# Editing a nanobody against a YdhG-like domain

The target was a YdhG-like domain-containing protein from Bacteroidota, and the sequence used may represent a single domain.

Target sequence: MNNQVTEYIENAPIEQKEMMKIIRELIHQNVPNLIEEFKWNRPVFKTTKDFAYFQVNKNYLTLGFSMDIDKIIDPKNKLEGTGKTMRHIKLKHTTEIDRTELKTWFLAITNN

Starting nanobody (VHH): QVQLVETGGGLVQPGGSLRLSCAASGFTFILFIMGWARQVPGKGLEWVSYINGDGEAKYQDSVKGRFTISRDNAKSTVYLQMNSLKPEDTAVYYCATFDVGLDGEAEIDSWGQGTQVTVSS

A model of the two together, with the target as the first chain:
């Protein structure tokens, strides 16, 4: 656990704090050899490359994906972004966190 | 409630300078990427510059070397020093919060009411 990541999460607005705690735990449970980094004043999750990040915004949390995004199966079209290598989702409430879906996404993008 | 209040706009001759200020409230300022967007007449809203809580900044190519963004986290205030102003810099300037990807692509999240900057001889 990176102290700078913990501080970022603990200082966030209550809804975003709770969402980040849930997702951080989910990443640790499903991604072996995970390294937490703090880049550009926000949490970044890495294996051999950066694969995910958090960004606190006014009314939502951004969860970004930056590795092997073509392997994500997104039938509900939740992913936003037009870049070649990056996508993200915006989460307003803890009830929007689909743990099974995110587990599948993290496994897909980190197995390489 | 997020509030962003811009000041410092005005009329200036080409080559002149202005300093914009933005007072922010209603959020934990240091966690947010702050900055400036502008709306040039007849165009959409475009980002100008943004700065993270540690003071690392990015600039649109058209303003690099002329504009300097800074922030004072203790006062929850962000500034834009605009030098060597050109008529094409004429716009309404908005203080804003930004959502920025790891690739540097920026979306404007929230913005204030804006302050008019007019560069004209």
């Amino acid at each position: 656990m990176n102290n700078q990541v913990t501080e970022y999460i603990e200082n966030a607005p209550i809804e975003q704090k709770e969402m980040m705690k849930i997702i951080r735990e989910l990443i640790h449970q499903n991604v072996p050899n995970l390294i937490e980094e703090f880049k550009w004043n926000r949490p970044v999750f890495k294996t051999t490359k950066d694969f995910a990040y958090f960004q606190v915004n006014k009314n939502y949390l951004t969860l970004g994906f930056s590795m092997d995004i073509d392997k994500i199966i997104d039938p509900k079209n939740k992913l936003e972004g037009t870049g070649k290598t990056m996508r993200h989702i915006k989460l307003k409430h803890t009830t929007e966190i689909d743990r099974t879906e995110l587990k599948t996404w993290f496994l897909a993008i980190t197995n390489n | 409630q997020v509030q962003l209040v811009e000041t410092g706009g005005g009329l200036v001759q080409p080559g002149g300078s202005l300093r914009l200020s933005c007072a922010a409230s209603g959020f934990t300022f240091i966690l947010f990427i702050m900055g400036w967007a502008r709306q040039v007449p007849g165009k959409g809203l475009e980002w100008v510059s943004y700065i993270n809580g540690d003071g690392e900044a990015k600039y649109q190519d058209s303003v690099k070397g002329r504009f300097t963004i800074s922030r004072d986290n203790a006062k929850s205030t962000v500034y834009l020093q605009m030098n060597s102003l050109k008529p094409e810099d004429t716009a309404v300037y908005y203080c804003a919060t930004f959502d920025v990807g790891l690739d540097g692509e920026a979306e404007i999240d929230s913005w204030g009411q804006g302050t008019q900057v007019t560069v004209s001889s």

The site on the target comprised a helical edge (Y8, N11), strand residues (including R42, Y53, Q55, T62 and K90) and loops (including W40, N41, N57, K58, Y60 and M86). All structures and binding effects are computed predictions that experiments would have to confirm.

Numbering is sequential along each chain and follows no antibody scheme. Edits always refer to the nanobody. Each mutant was built from and compared with the parent sequence, meaning the best design at that point.

## 1. Y50P+D103L

Y50P+D103L ranked worse than the parent sequence. Y50 in CDR2 had packed against target W40, and D103 in CDR3 against target M86. The mutant could not be placed reliably. Proline removes an aromatic face and can distort a strand, but the leucine may also have contributed.

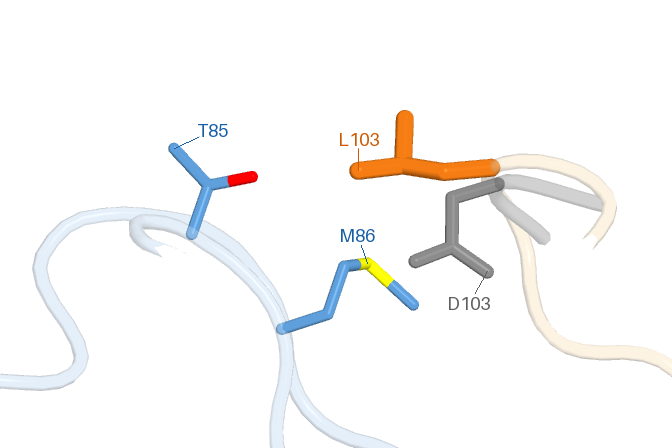
D103L beside target T85 and M86, with the old side chain gray, the new one orange and target residues blue. Each close-up shows one of several predicted models, with close polar atoms joined by dashes; only those that persist from model to model count as bonds in the text.

## 2. F98L+D99Y

This pair of CDR3 edits also ranked worse. F98 had only grazed target N57, whereas D99 had packed against it and hydrogen-bonded to target Y60 and T62. The mutant's binding mode was uncertain, perhaps because a bulky tyrosine cannot reproduce the bonds of a compact carboxylate.

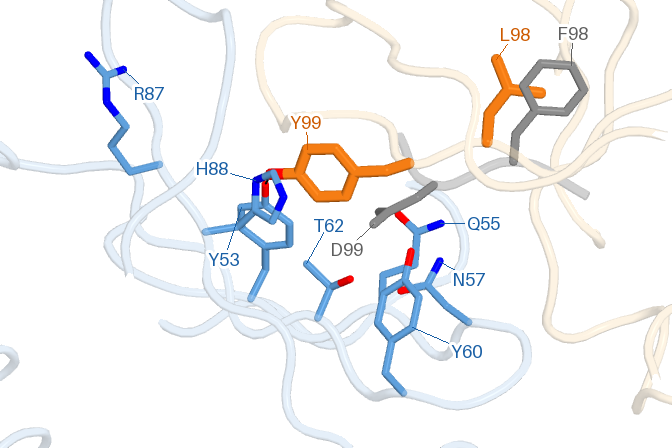
F98L+D99Y near target N57, Y60 and T62.

## 3. N52Q+D99T

N52Q+D99T ranked far worse, and no dependable complex emerged. N52 in CDR2 had rested against target W40 and N41, where glutamine adds length. Threonine lacks the charge and reach that D99 offered target Y60 and T62. Either change could have been responsible.

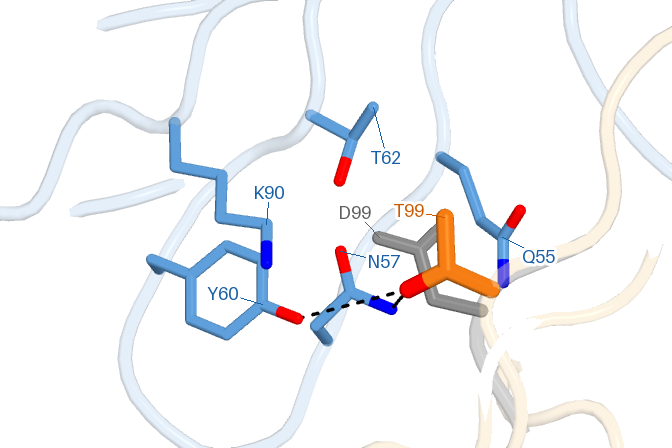
D99T among target N57, Y60 and T62.

## 4. D99F

On its own, D99F ranked worse and left the nanobody's placement unresolved. The phenylalanine side chain cannot accept the hydrogen bonds that aspartate received from target Y60 and T62. This isolated edit suggested that the polar patch favors a small, charged partner.

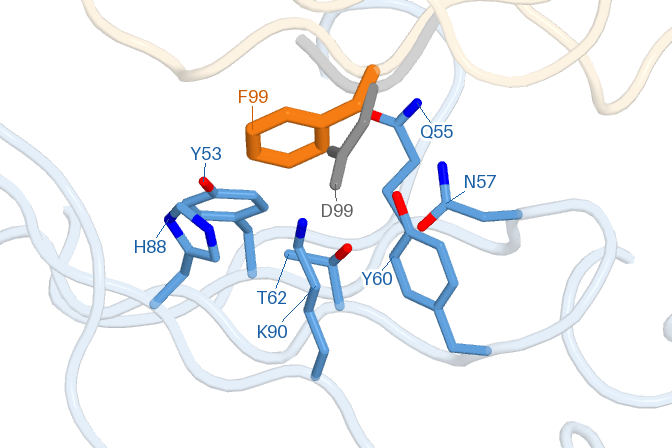
D99F with target N57, Y60, T62 and K90.

## 5. N52D+L102Y

The ranking was far worse for N52D+L102Y, which gave no trustworthy arrangement. Aspartate put a charge where N52 had met target W40 and N41. In CDR3, L102 had fitted against target V44, Y53 and M86, a largely hydrophobic surface that tyrosine may have crowded.

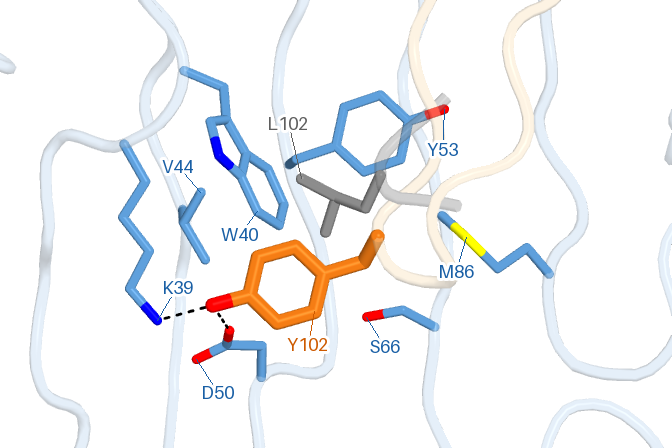
L102Y against target V44, Y53 and M86.

## 6. I33T+Y50F

I33T+Y50F ranked worse. I33 in CDR1 and Y50 in CDR2 had both leaned on target W40. Threonine offers that ring less hydrophobic surface, while phenylalanine lacks the tyrosine hydroxyl. With the mutant's orientation in doubt, neither explanation could be checked.

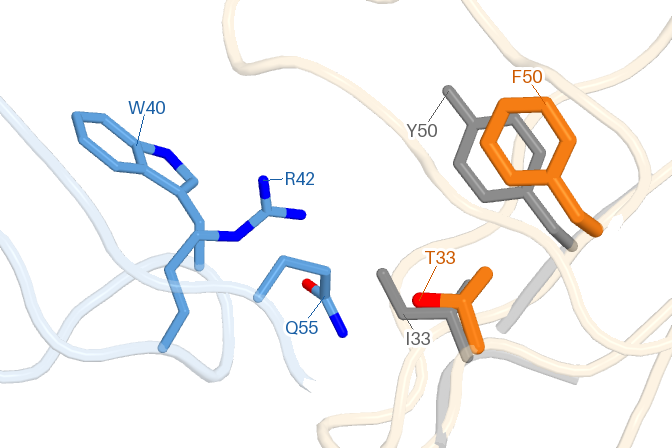
I33T+Y50F near target W40, R42 and Q55.

## 7. F32Y+S110G

F32Y+S110G ranked about level with the parent sequence and was not retained. In CDR1, Y32 kept the packing of F32 on target V56 and N57, but not on target K58. At CDR3 position 110, glycine brushed target K58 much as serine had. Binder E56 lost its hydrogen bond to target W40 without evident cost.

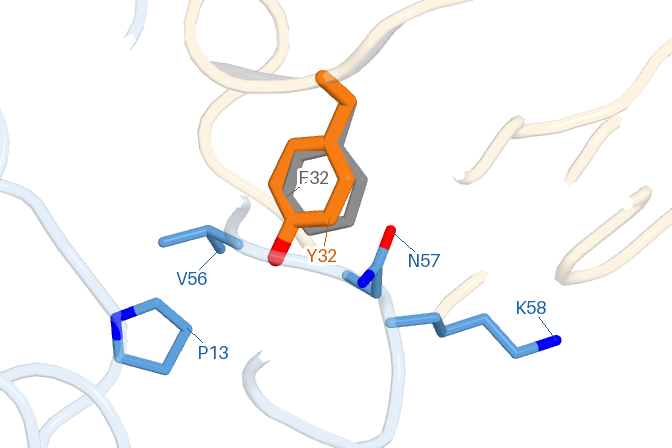
F32Y alongside target V56, N57 and K58.

## 8. I30Y

I30Y ranked better and became the parent sequence. In CDR1, I30 had engaged target N41 through a backbone hydrogen bond. Y30 preserved this and added a hydrogen bond to target N11. A longer side chain with a polar tip could reach the helix, which plausibly explained the gain.

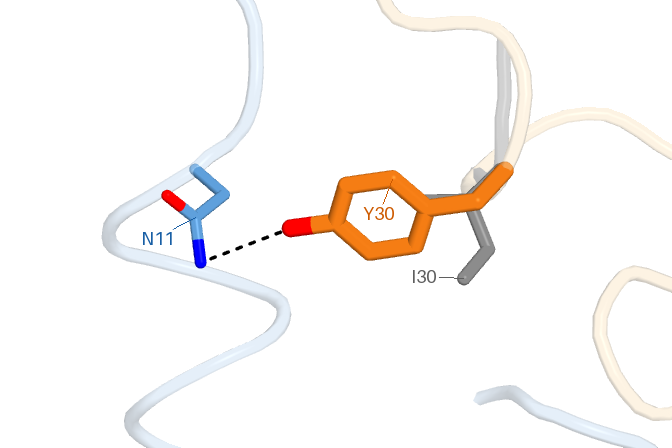
I30Y next to target N11.

## 9. F98V+D99F

Combining F98V with D99F ranked far worse, with no reliable model of the complex. In the parent sequence, D99 hydrogen-bonded to target N57, Y60 and T62, and phenylalanine could replace none of these bonds. F98 only skimmed target Q55 and N57, although shrinking it might have removed support for CDR3.

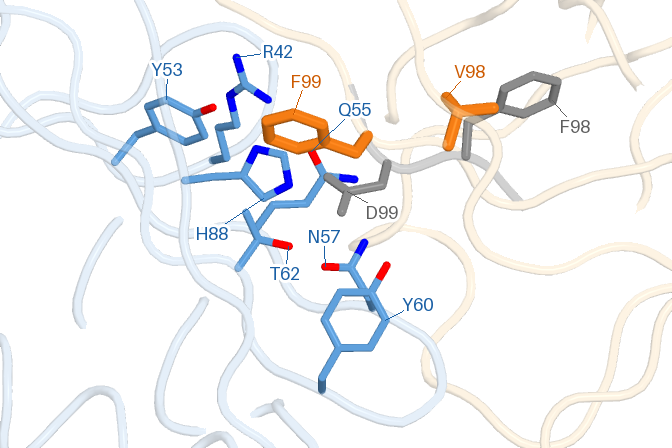
F98V+D99F near target Q55, N57, Y60 and T62.

## 10. I33L+V100I

Although chemically conservative, I33L+V100I ranked far worse. I33 had packed on target W40, and the backbone of V100 in CDR3 had hydrogen-bonded to target R42. The mutant found no convincing fit, hinting that this region tolerates little change in branching or volume.

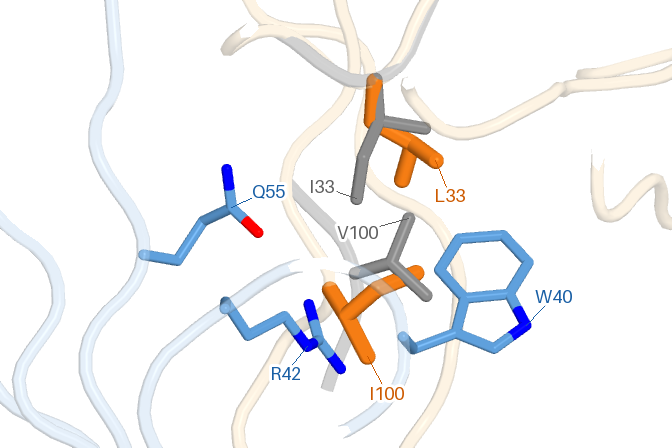
I33L+V100I laid onto the parent sequence's pose, with target W40, R42 and Q55.

## 11. E56Q+F98Y

E56Q+F98Y ranked worse. In CDR2, Q56 packed against target W40 just as E56 had. Y98 stayed marginally in contact with target N57 and lost the faint contact of F98 with target Q55. These small differences did not explain the decline.

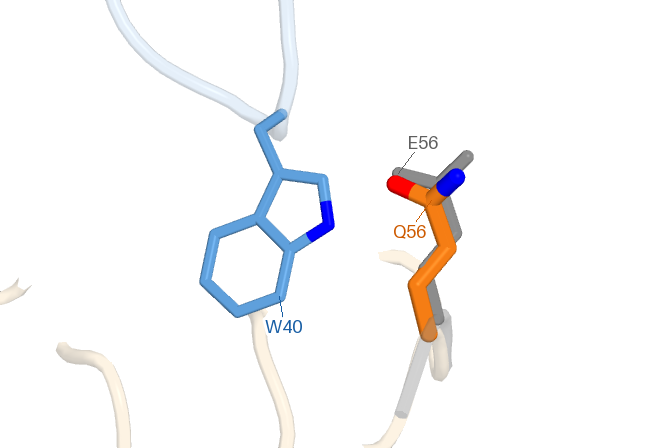
E56Q beside target W40.

## 12. L31Y

L31Y left the ranking essentially unchanged and was not kept. Like leucine, the CDR1 tyrosine packed on target Y8 and N11. Binder Y30 traded its hydrogen bond to target N11 for more contact with N41. Binder I33 gained packing on target R42, while binder G101 lost its backbone bond to that residue. The gains and losses apparently balanced.

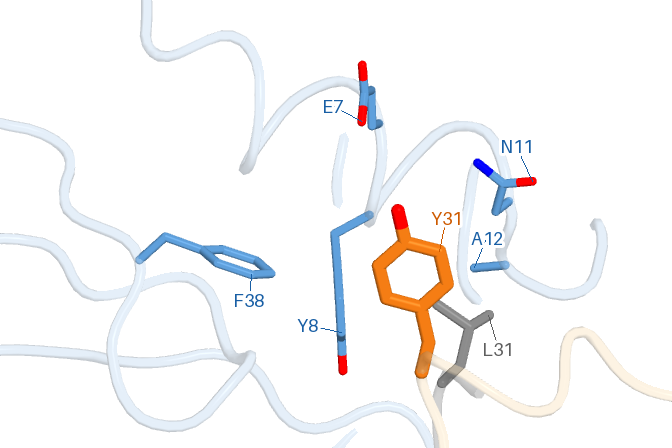
L31Y by target Y8, N11 and A12.

## 13. D54S+D109S

D54S+D109S ranked better, and both edits were carried forward. In CDR2, serine made lighter contact with target N41 than D54 had. In CDR3, D109 had hydrogen-bonded to the backbone of target K58, whereas S109 bonded to target Y60. The new bond or the removal of two negative charges may have helped, but neither edit was tested alone.

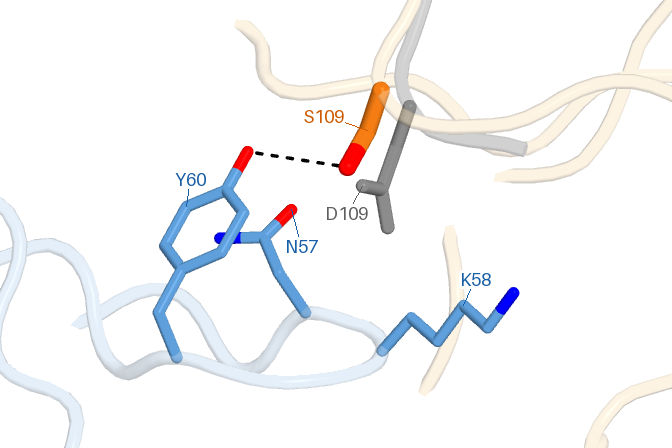
D109S with target N57, K58 and Y60.

## 14. L31I+S109L

L31I+S109L ranked far worse, and its position on the target was poorly defined. Leucine at 109 could not maintain the serine's hydrogen bond to target Y60. Isoleucine at 31 moved the branch closer to the backbone, possibly disturbing the packing on target Y8 and N11.

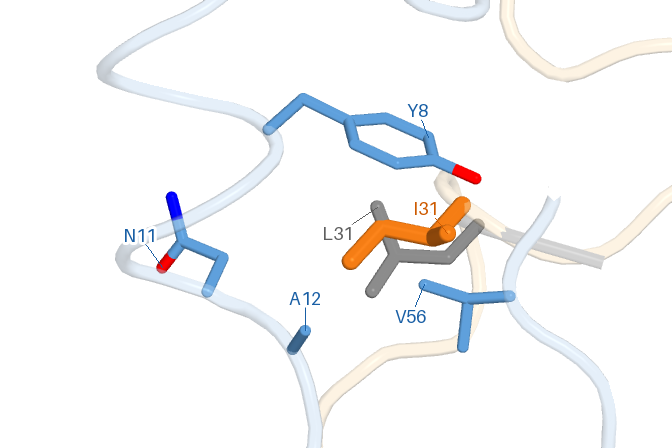
L31I near target Y8, N11, A12 and V56.

## 15. F32I+K58R

F32I+K58R ranked better and gave the next parent sequence. In CDR2, R58 packed on target W40, which binder K58 had scarcely reached. The flat guanidinium group of arginine suits an aromatic ring. I32 kept contact with target N57 but gave up those of F32 with target V56 and K58.

Elsewhere, binder L31 gained a backbone hydrogen bond to target Q55, and S54 settled against target N41. Binder Y30 and L31 lost their contacts with target N11, D99 lost packing on target N57, and E107 approached the like-charged target E80. The net gain could not be assigned to either edit.

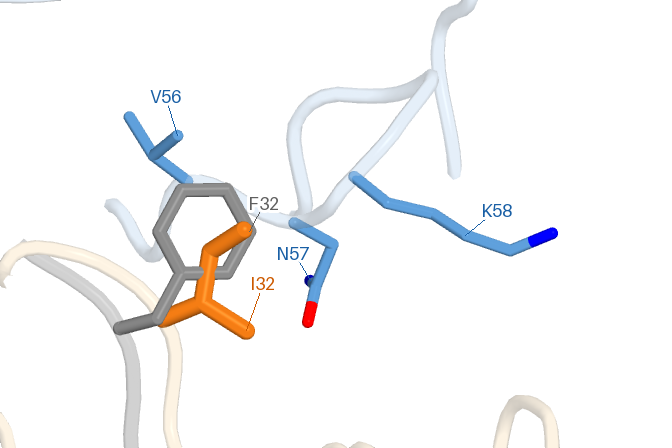
F32I beside target V56, N57 and K58.

## 16. R58Y+E107D

With R58Y+E107D, the design ranked far worse. Y58 kept the packing on target W40 and added a hydrogen bond to it. In CDR3, E107 had formed a salt bridge with target K90, but the shorter D107 made no lasting contact. Losing that bridge plausibly outweighed any relief from repulsion by target E80, though removing the arginine may also have mattered.

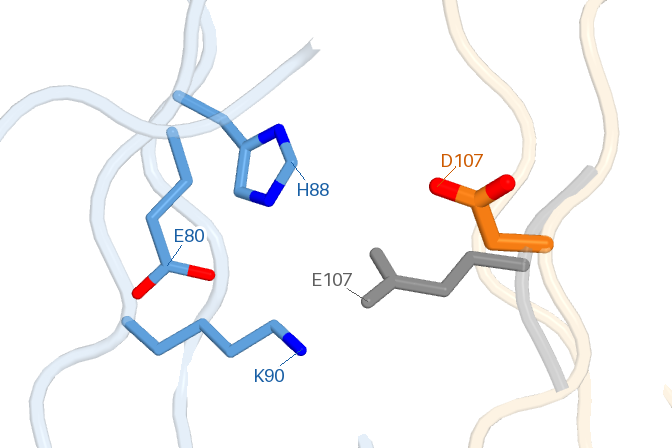
E107D near target E80, H88 and K90.

## 17. G53Y+D103N

G53Y+D103N ranked far worse. Tyrosine at CDR2 position 53 made only glancing contact with target N41, like the glycine, and N103 still packed on target M86. Binder Y30 gained packing on target N11, but S54 lost its packing on target N41. The backbone hydrogen bonds from binder L31 to target Q55 and from G101 to target R42 also disappeared, suggesting that the loops had shifted.

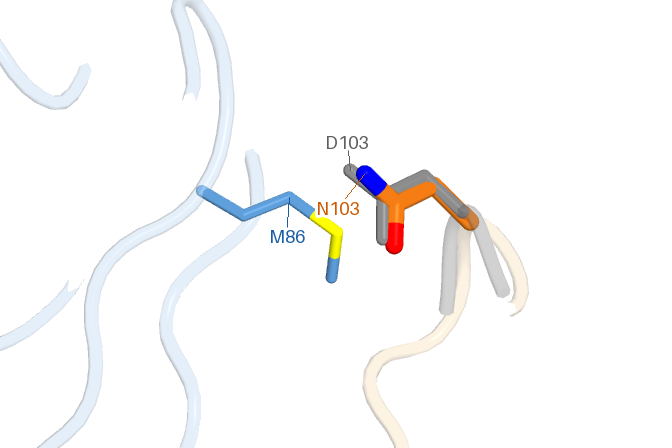
D103N against target M86.

## Final design

The best design was mutant 15, which carried I30Y+F32I+D54S+K58R+D109S. It ranked far better than the starting nanobody, and its interface was predicted with confidence.

Final sequence: QVQLVETGGGLVQPGGSLRLSCAASGFTFYLIIMGWARQVPGKGLEWVSYINGSGEARYQDSVKGRFTISRDNAKSTVYLQMNSLKPEDTAVYYCATFDVGLDGEAEISSWGQGTQVTVSS

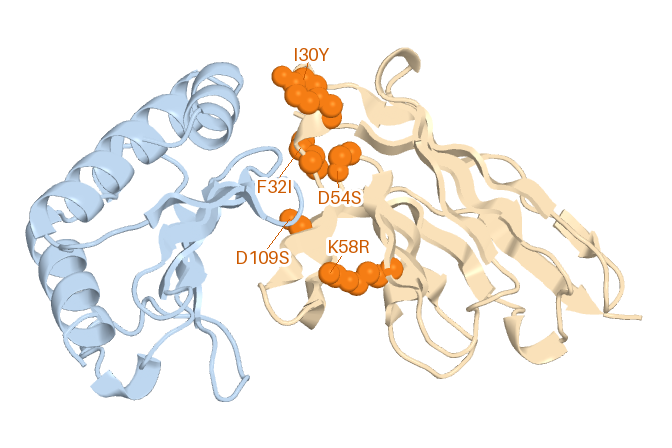
The final complex, with the target pale blue, the nanobody pale orange and side chains that differ from the start as orange spheres.

## What the predictions favor

The predictions favor surrounding target W40 with aliphatic, aromatic and long polar side chains, supplied here by binder I33, Y50, N52, E56, R58 and V100. In CDR3, they favor aspartate at 99, which bonded to target N57, Y60 and T62 and formed a salt bridge with K90. They also favor a glutamate at 107 long enough to reach target K90. The backbone of binder V100 and G101 held target R42, while L102 covered target Y53 and M86.

At the periphery, the preferred design had small polar serines at 54 and 109, leucine at 31 against the target helix, and isoleucine at 32 beside target N57. Tyrosine at 30 helped when introduced, although its bond to target N11 did not persist.

The clearest change to avoid is replacing D99, since every mutant that did so ranked worse. Reshaping the side chains at 33, 50, 52 or 100, enlarging G53 or L102, replacing F98 or D103, and shortening E107 also appear unfavorable for predicted binding, although each was tested only alongside another edit.